Substitutions in a minibinder against a bacterial cytosolic protein

The target is a bacterial cytosolic protein, or possibly one domain of it: MTLVQYNQRYEEIIHADWPRNKKDKKLAELMTEMEQVYQIPMLRNEEWERENKRVIALYRKVSLSRSF

The starting minibinder is: MSLKEKDKEAKRIVKEALKIAKKIVEKRKKEKGENSPLPFSPEEEKEILEEVAEEFKEKTGVSLSDLMKEFNFLRVLRLLKRIKQIIDQ

All structures and binding effects described here come from computation, not from measurement.

The first design puts F71W, L74V, R75Y and Q85M into the starting binder, and predicted affinity decreases sharply. Originally, binder F71 rests on target M42 and L43, L74 on target I56, Y59 and R60, and Q85 on target F68, while R75 forms a salt bridge with target E35. Tyrosine cannot supply that charge and valine has less reach than leucine, but the variant has no reliable pose in which to check either explanation. The start remains the running best.

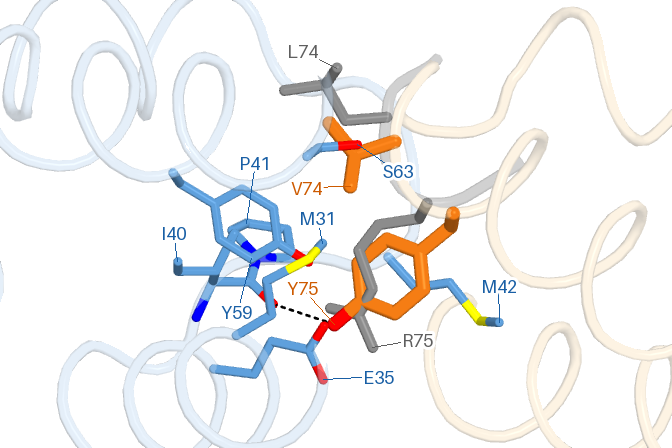
R75Y and L74V near target E35, M42 and Y59, with old side chains in gray, new ones in orange and target residues in blue. Dashes in these pictures mark polar contacts in a single prediction; some don't hold up in repeat predictions, and the text doesn't count them.

With D7M and F71N, the modelled interaction gets much weaker. Binder D7, in the first helix, hydrogen bonds to the backbone of target M42 and L43, the same loop residues that F71 covers. The variant cannot be placed with confidence, possibly because it gives up both a polar and a nonpolar hold on that loop.

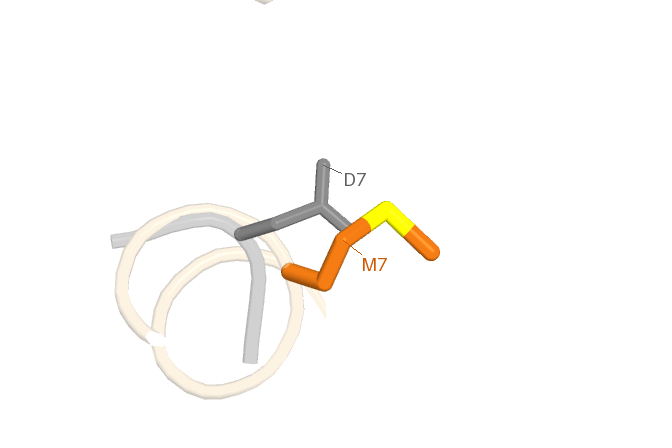
D7M, with the old binder overlaid on the new pose and no target residue near enough to draw.

Pairing D7I with A10V makes the binder far less likely to bind, by the model. Isoleucine cannot reproduce the aspartate's hydrogen bonds, and valine adds branching where the small A10 meets target M42 and L43. Either could matter, though the new geometry is uncertain.

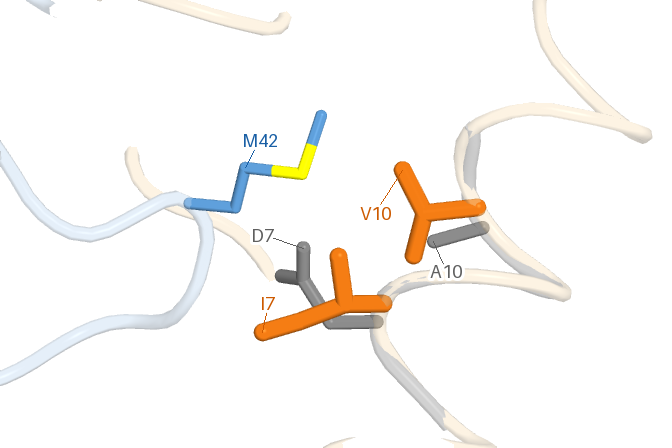
D7I and A10V, shown with target M42.

A design carrying A10N, K11T, E70F and F71Y is far inferior by the score. Binder A10, K11 and F71 all lie against target M42, and E70 makes a main-chain hydrogen bond with target R44. No dependable pose emerges, so it is only an inference that new polar groups suit the methionine's surroundings poorly.

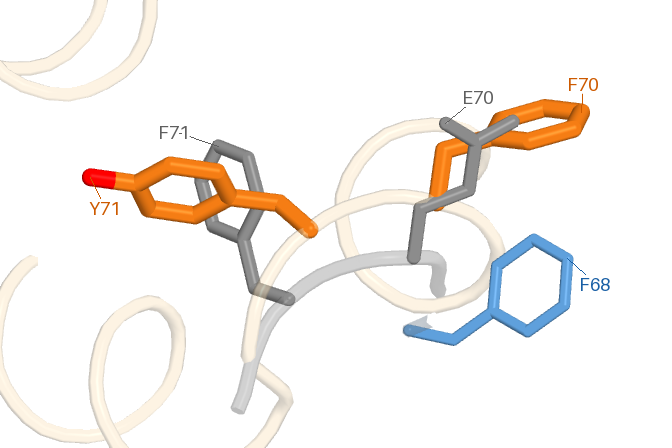
F71Y and E70F, shown with target F68.

Next come E70D, N72Q, K81Y and K84W, and predicted affinity falls steeply. In the running best, binder E70 and N72 bond to the target loop through their backbones, and N72 also hydrogen bonds to target E49. Binder K81 reaches the backbone of target S63 and leans on target F68. Four changes and an unsettled pose leave the cause open.

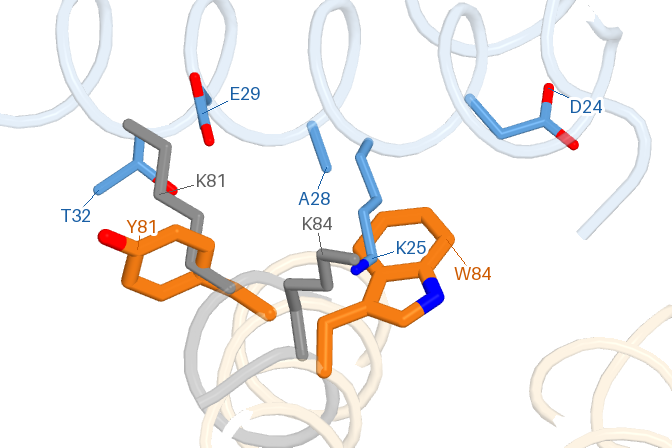
K81Y and K84W, shown with target D24, K25, A28, E29 and T32.

K84I alone makes the modelled interaction much weaker. Binder K84, in the fourth helix, has no consistent contact with the target, yet replacing it leaves the model unsure where the binder sits. The contacts do not explain this result.

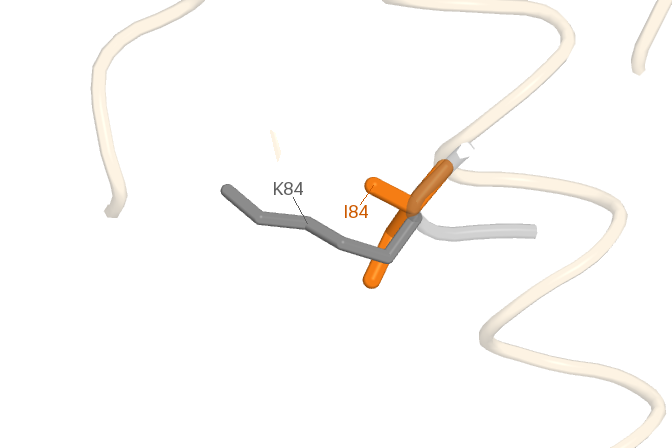
K84I, with the old binder overlaid on the new pose and no target residue within drawing range.

The combination of D7Y, K69Q, F71W and Q85K is far less likely to bind, by the model. Binder K69 has a backbone hydrogen bond with target R44, and Q85 touches target F68. Bulkier side chains at positions 7 and 71 might crowd target M42 and L43, although the predicted complex is too uncertain to show it.

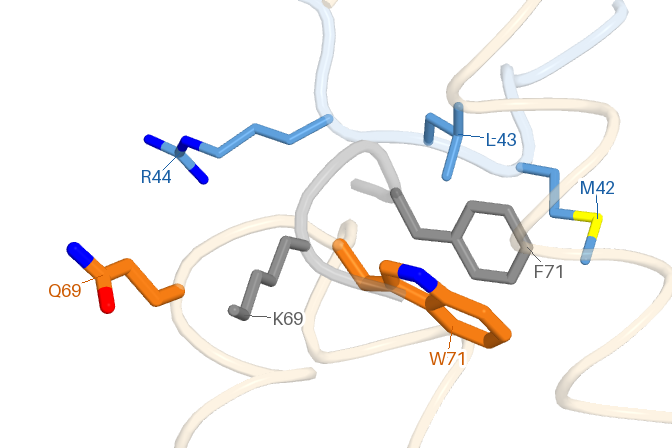
F71W and K69Q beside target M42, L43 and R44.

For L3G, R78K, K84E and D88E, predicted affinity decreases greatly. Of the original residues, only binder R78 is well engaged: it pairs with target E35, hydrogen bonds to target T32 and the A28 backbone, and lies along target M31. Lysine keeps the charge but lacks arginine's broad set of hydrogen bond donors. Still, no trustworthy pose results, and a change at position 84 can do that by itself.

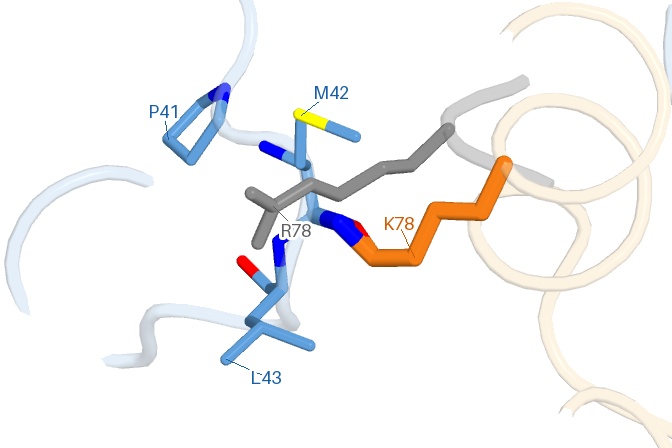
R78K, shown with target P41, M42 and L43.

Introducing A10F, E70Y, F71I and R78Q gives a design far inferior by the score. The first three reshape the surface facing target M42, L43 and R44, and glutamine removes a charge that paired with target E35. Without a credible placement, these possible costs cannot be separated.

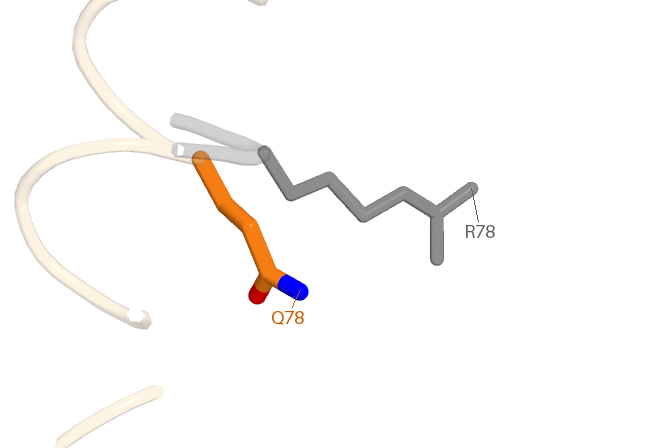
R78Q, with the old binder overlaid on the new pose and no target residue close enough to appear.

With K84N on its own, the modelled interaction gets much weaker. A polar replacement thus unsettles the pose just as isoleucine does, again with no K84 contact to account for it. The starting complex may simply be marginal, which argues for caution in blaming particular contacts for the earlier losses.

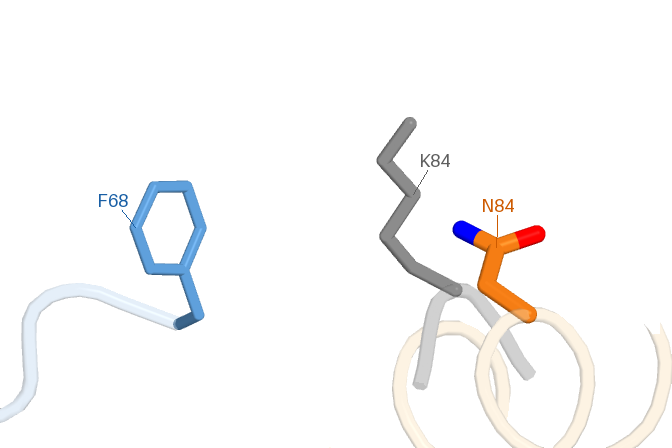
K84N, shown with target F68.

Together, D7L, A10I, L74Y and R75S leave the binder far less likely to bind, by the model. Leucine cannot make D7's hydrogen bonds, serine cannot replace R75's salt bridge with target E35, and the other two add bulk at existing nonpolar contacts. These are only possibilities, since the pose is unreliable.

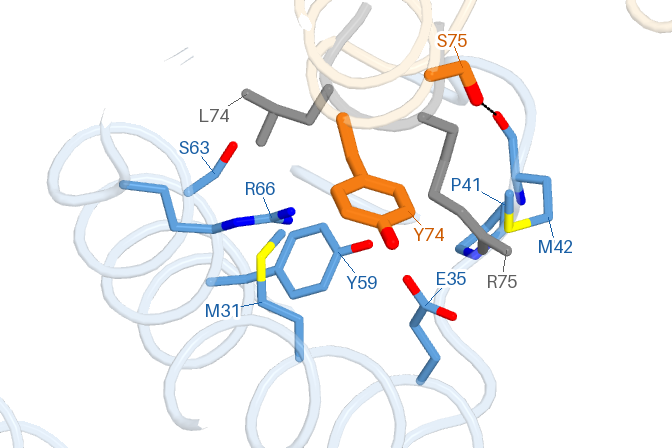
L74Y and R75S near target E35, M42 and Y59.

The single substitution R82D increases predicted affinity. Binder R82 only grazes target T32 and E35, whereas D82 forms a salt bridge with target R66. That arginine already lies near binder R78, so swapping a positive charge for a negative one plausibly eases local repulsion. Binder K81 also gains contact with target R66 and a hydrogen bond to its backbone, and Q85 bonds to target D24, while R75 loses its contact with target Y59. This design becomes the running best.

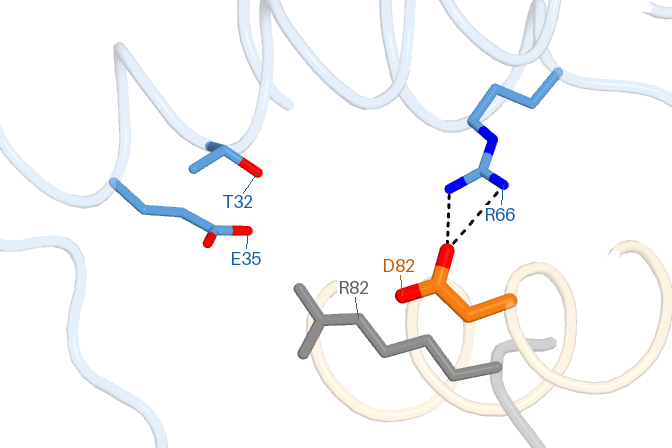
R82D, shown with target T32, E35 and R66.

Adding D7A, K84L, Q85M and D88E makes the modelled interaction much weaker. In the running best, binder K84 now rests on target F68, while D88 has no lasting contact. Alanine and methionine cannot keep the hydrogen bonds of D7 and Q85, which may be why the placement becomes uncertain.

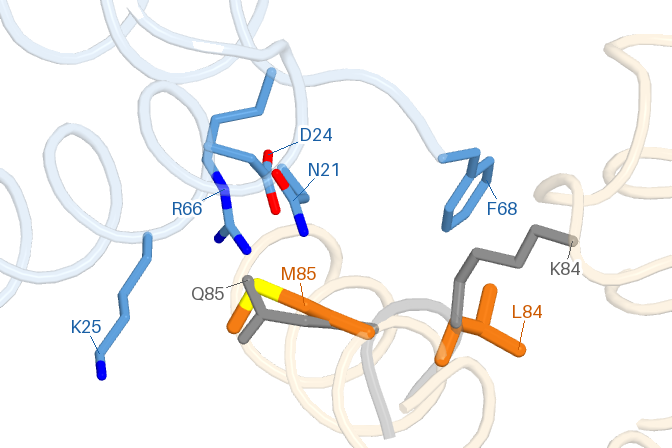
Q85M and K84L near target D24, R66 and F68.

The design with L38F, L74G, R75K and R78K is far inferior by the score. Binder L38 makes no regular contact, but glycine removes the side chain lying on target I56, Y59 and R60, and both arginines paired with target E35 become lysines. Preserving charge is not enough in this combination, and no reliable pose shows which change matters.

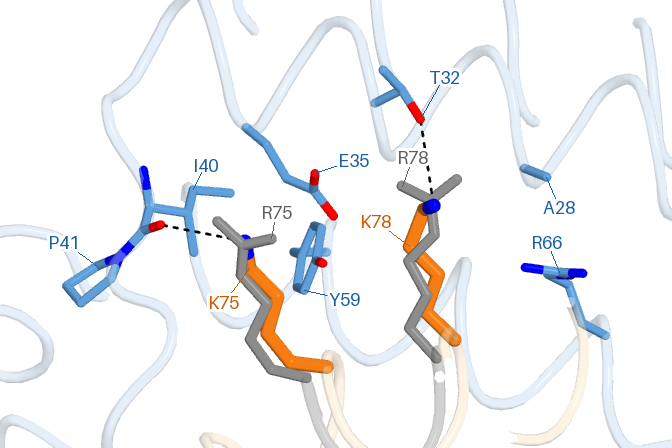
R78K and R75K near target T32, E35 and I40.

With E45V and N72S, the binder is more likely to bind, by the model. Binder position 45 has no persistent target contact before or after. In the loop, S72 keeps the main-chain bond to target M42 and now also lies against target R44. Binder Q85 switches its hydrogen bond from target D24 to R66, and R78 loses its packing against target E35. The smaller serine may fit the loop better, though neither substitution is tested alone. Both are carried forward.

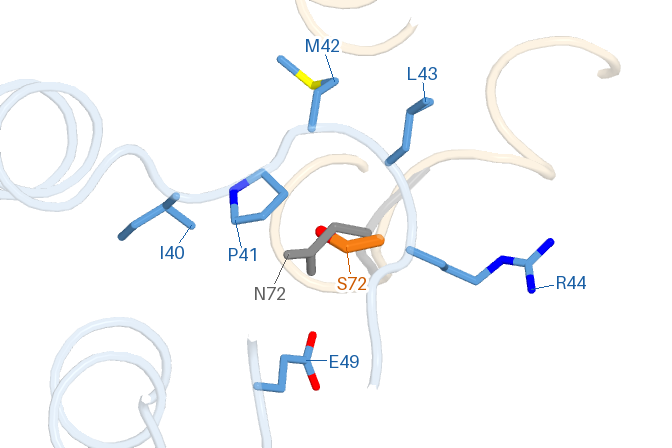
N72S beside target M42, R44 and E49.

Predicted affinity drops steeply with D7S, A10Y, S72R and D82P. Proline removes the acid that pairs with target R66 and may distort the fourth helix, while two small residues facing target M42 become large. The resulting pose is too doubtful to confirm either idea.

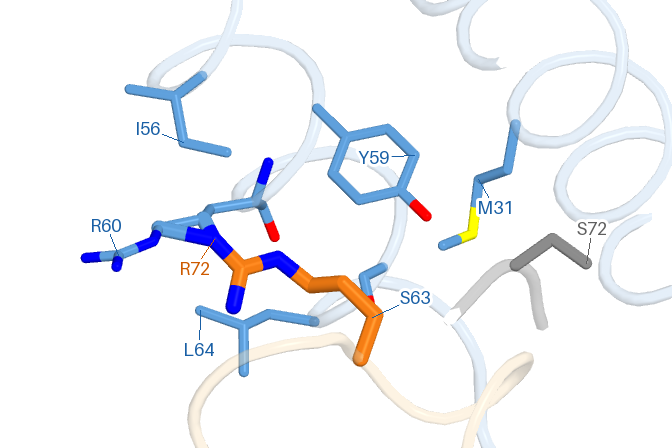
S72R, shown with target I56, Y59, R60 and S63.

When F71M, L77R, L80K and D82N come together, the modelled interaction gets stronger. Binder L77 rests only on target F68, whereas R77 lies along target S63, L64 and F68 and hydrogen bonds to the S63 side chain and the backbones of S63 and R66. Arginine plausibly suits the exposed carbonyls where this target helix ends, though its share is not isolated. Binder M71 keeps target M42 but loses L43, K80 leaves target F68, and N82 gives up the salt bridge. Elsewhere, binder K11 gains contacts with target I40 and P41, K81 loses its bond to target S63, and Q85 returns to target D24. All four substitutions enter the running best.

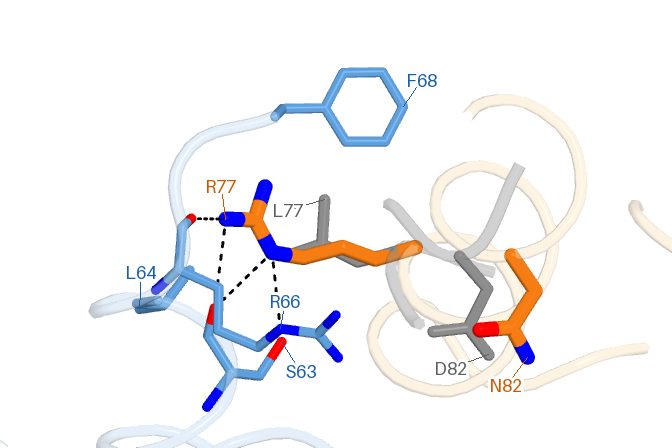
L77R and D82N, shown with target S63, L64, R66 and F68.

A design with D7L, A10M, R77L and K80F is far inferior by the score. Binder L7 and M10 still touch target M42 and L43, and F80 reaches target F68, but the hydrogen bonds of D7 and R77 are gone and L77 only brushes the target. Binder K11 and V14 also lose contacts with the target loop, although K81 regains target S63. Nonpolar contact seems a poor exchange for those bonds.

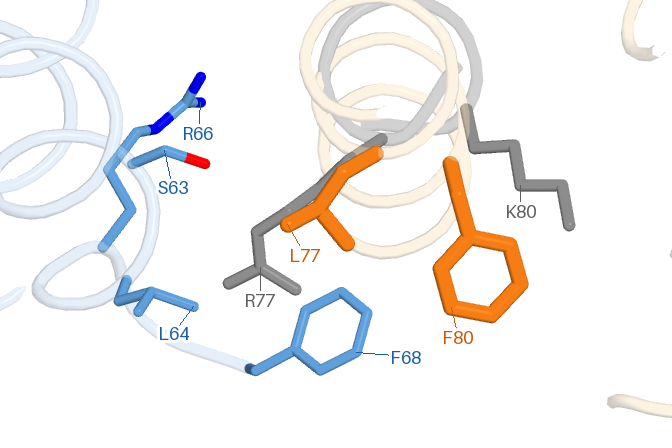
R77L and K80F, shown with target S63, L64, R66 and F68.

S72E with R78H decreases predicted affinity greatly. Binder E72 keeps the main-chain bond to target M42, but loses contact with target R44 and brings a negative charge near target E49. Binder H78 touches target M31 and T32 and hydrogen bonds to E35 and R66, yet lacks arginine's salt bridge and its bonds to A28 and T32. Both repulsion and lost charge pairing could contribute.

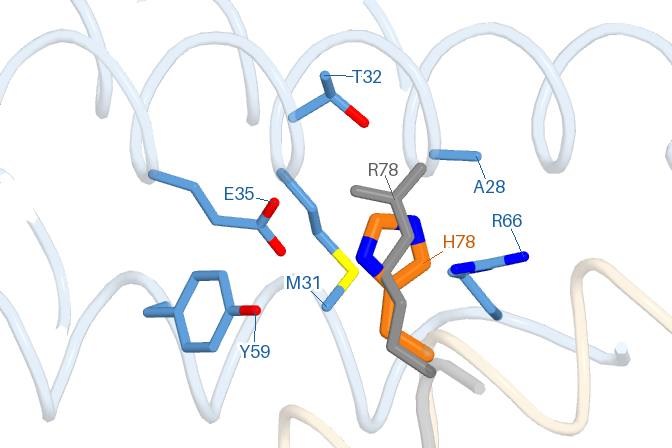
R78H among target A28, M31, T32, E35 and R66.

The best design overall, far superior to the start by the score and with a confidently predicted interface, carries E45V, F71M, N72S, L77R, L80K and R82N: MSLKEKDKEAKRIVKEALKIAKKIVEKRKKEKGENSPLPFSPEEVKEILEEVAEEFKEKTGVSLSDLMKEMSFLRVRRLKKNIKQIIDQ

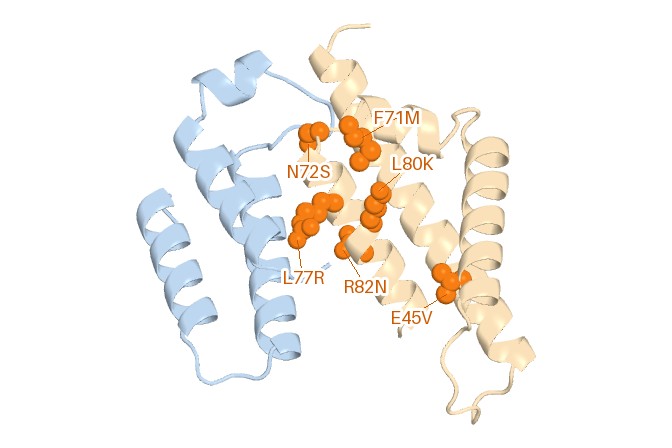
The final complex, with the target in pale blue, the binder in pale orange and side chains that differ from the start as orange spheres.

The predictions favor a binder that holds the target loop from I40 to R44 with both hydrogen bonds and nonpolar contact. Binder D7 bonds to that loop's backbone, A10, K11, V14 and M71 surround target M42, and the main chain of binder positions 69, 70 and 72 adds further bonds, with a small serine favored at 72.

Along the binder's fourth helix, they favor leucine at 74 against target I56, Y59 and R60, arginines at 75 and 78 paired with target E35, and arginine at 77 bonding to target S63 and the R66 backbone. Binder K81 and Q85 supply polar partners for target D24. They disfavor arginine at 82, where aspartate or asparagine appears in better designs. Also best avoided, though the evidence comes from combined substitutions, are replacing D7 or the interface arginines, enlarging A10, and putting an acid at 72 near target E49. Binder K84 is worth keeping too, for reasons the contacts leave unclear.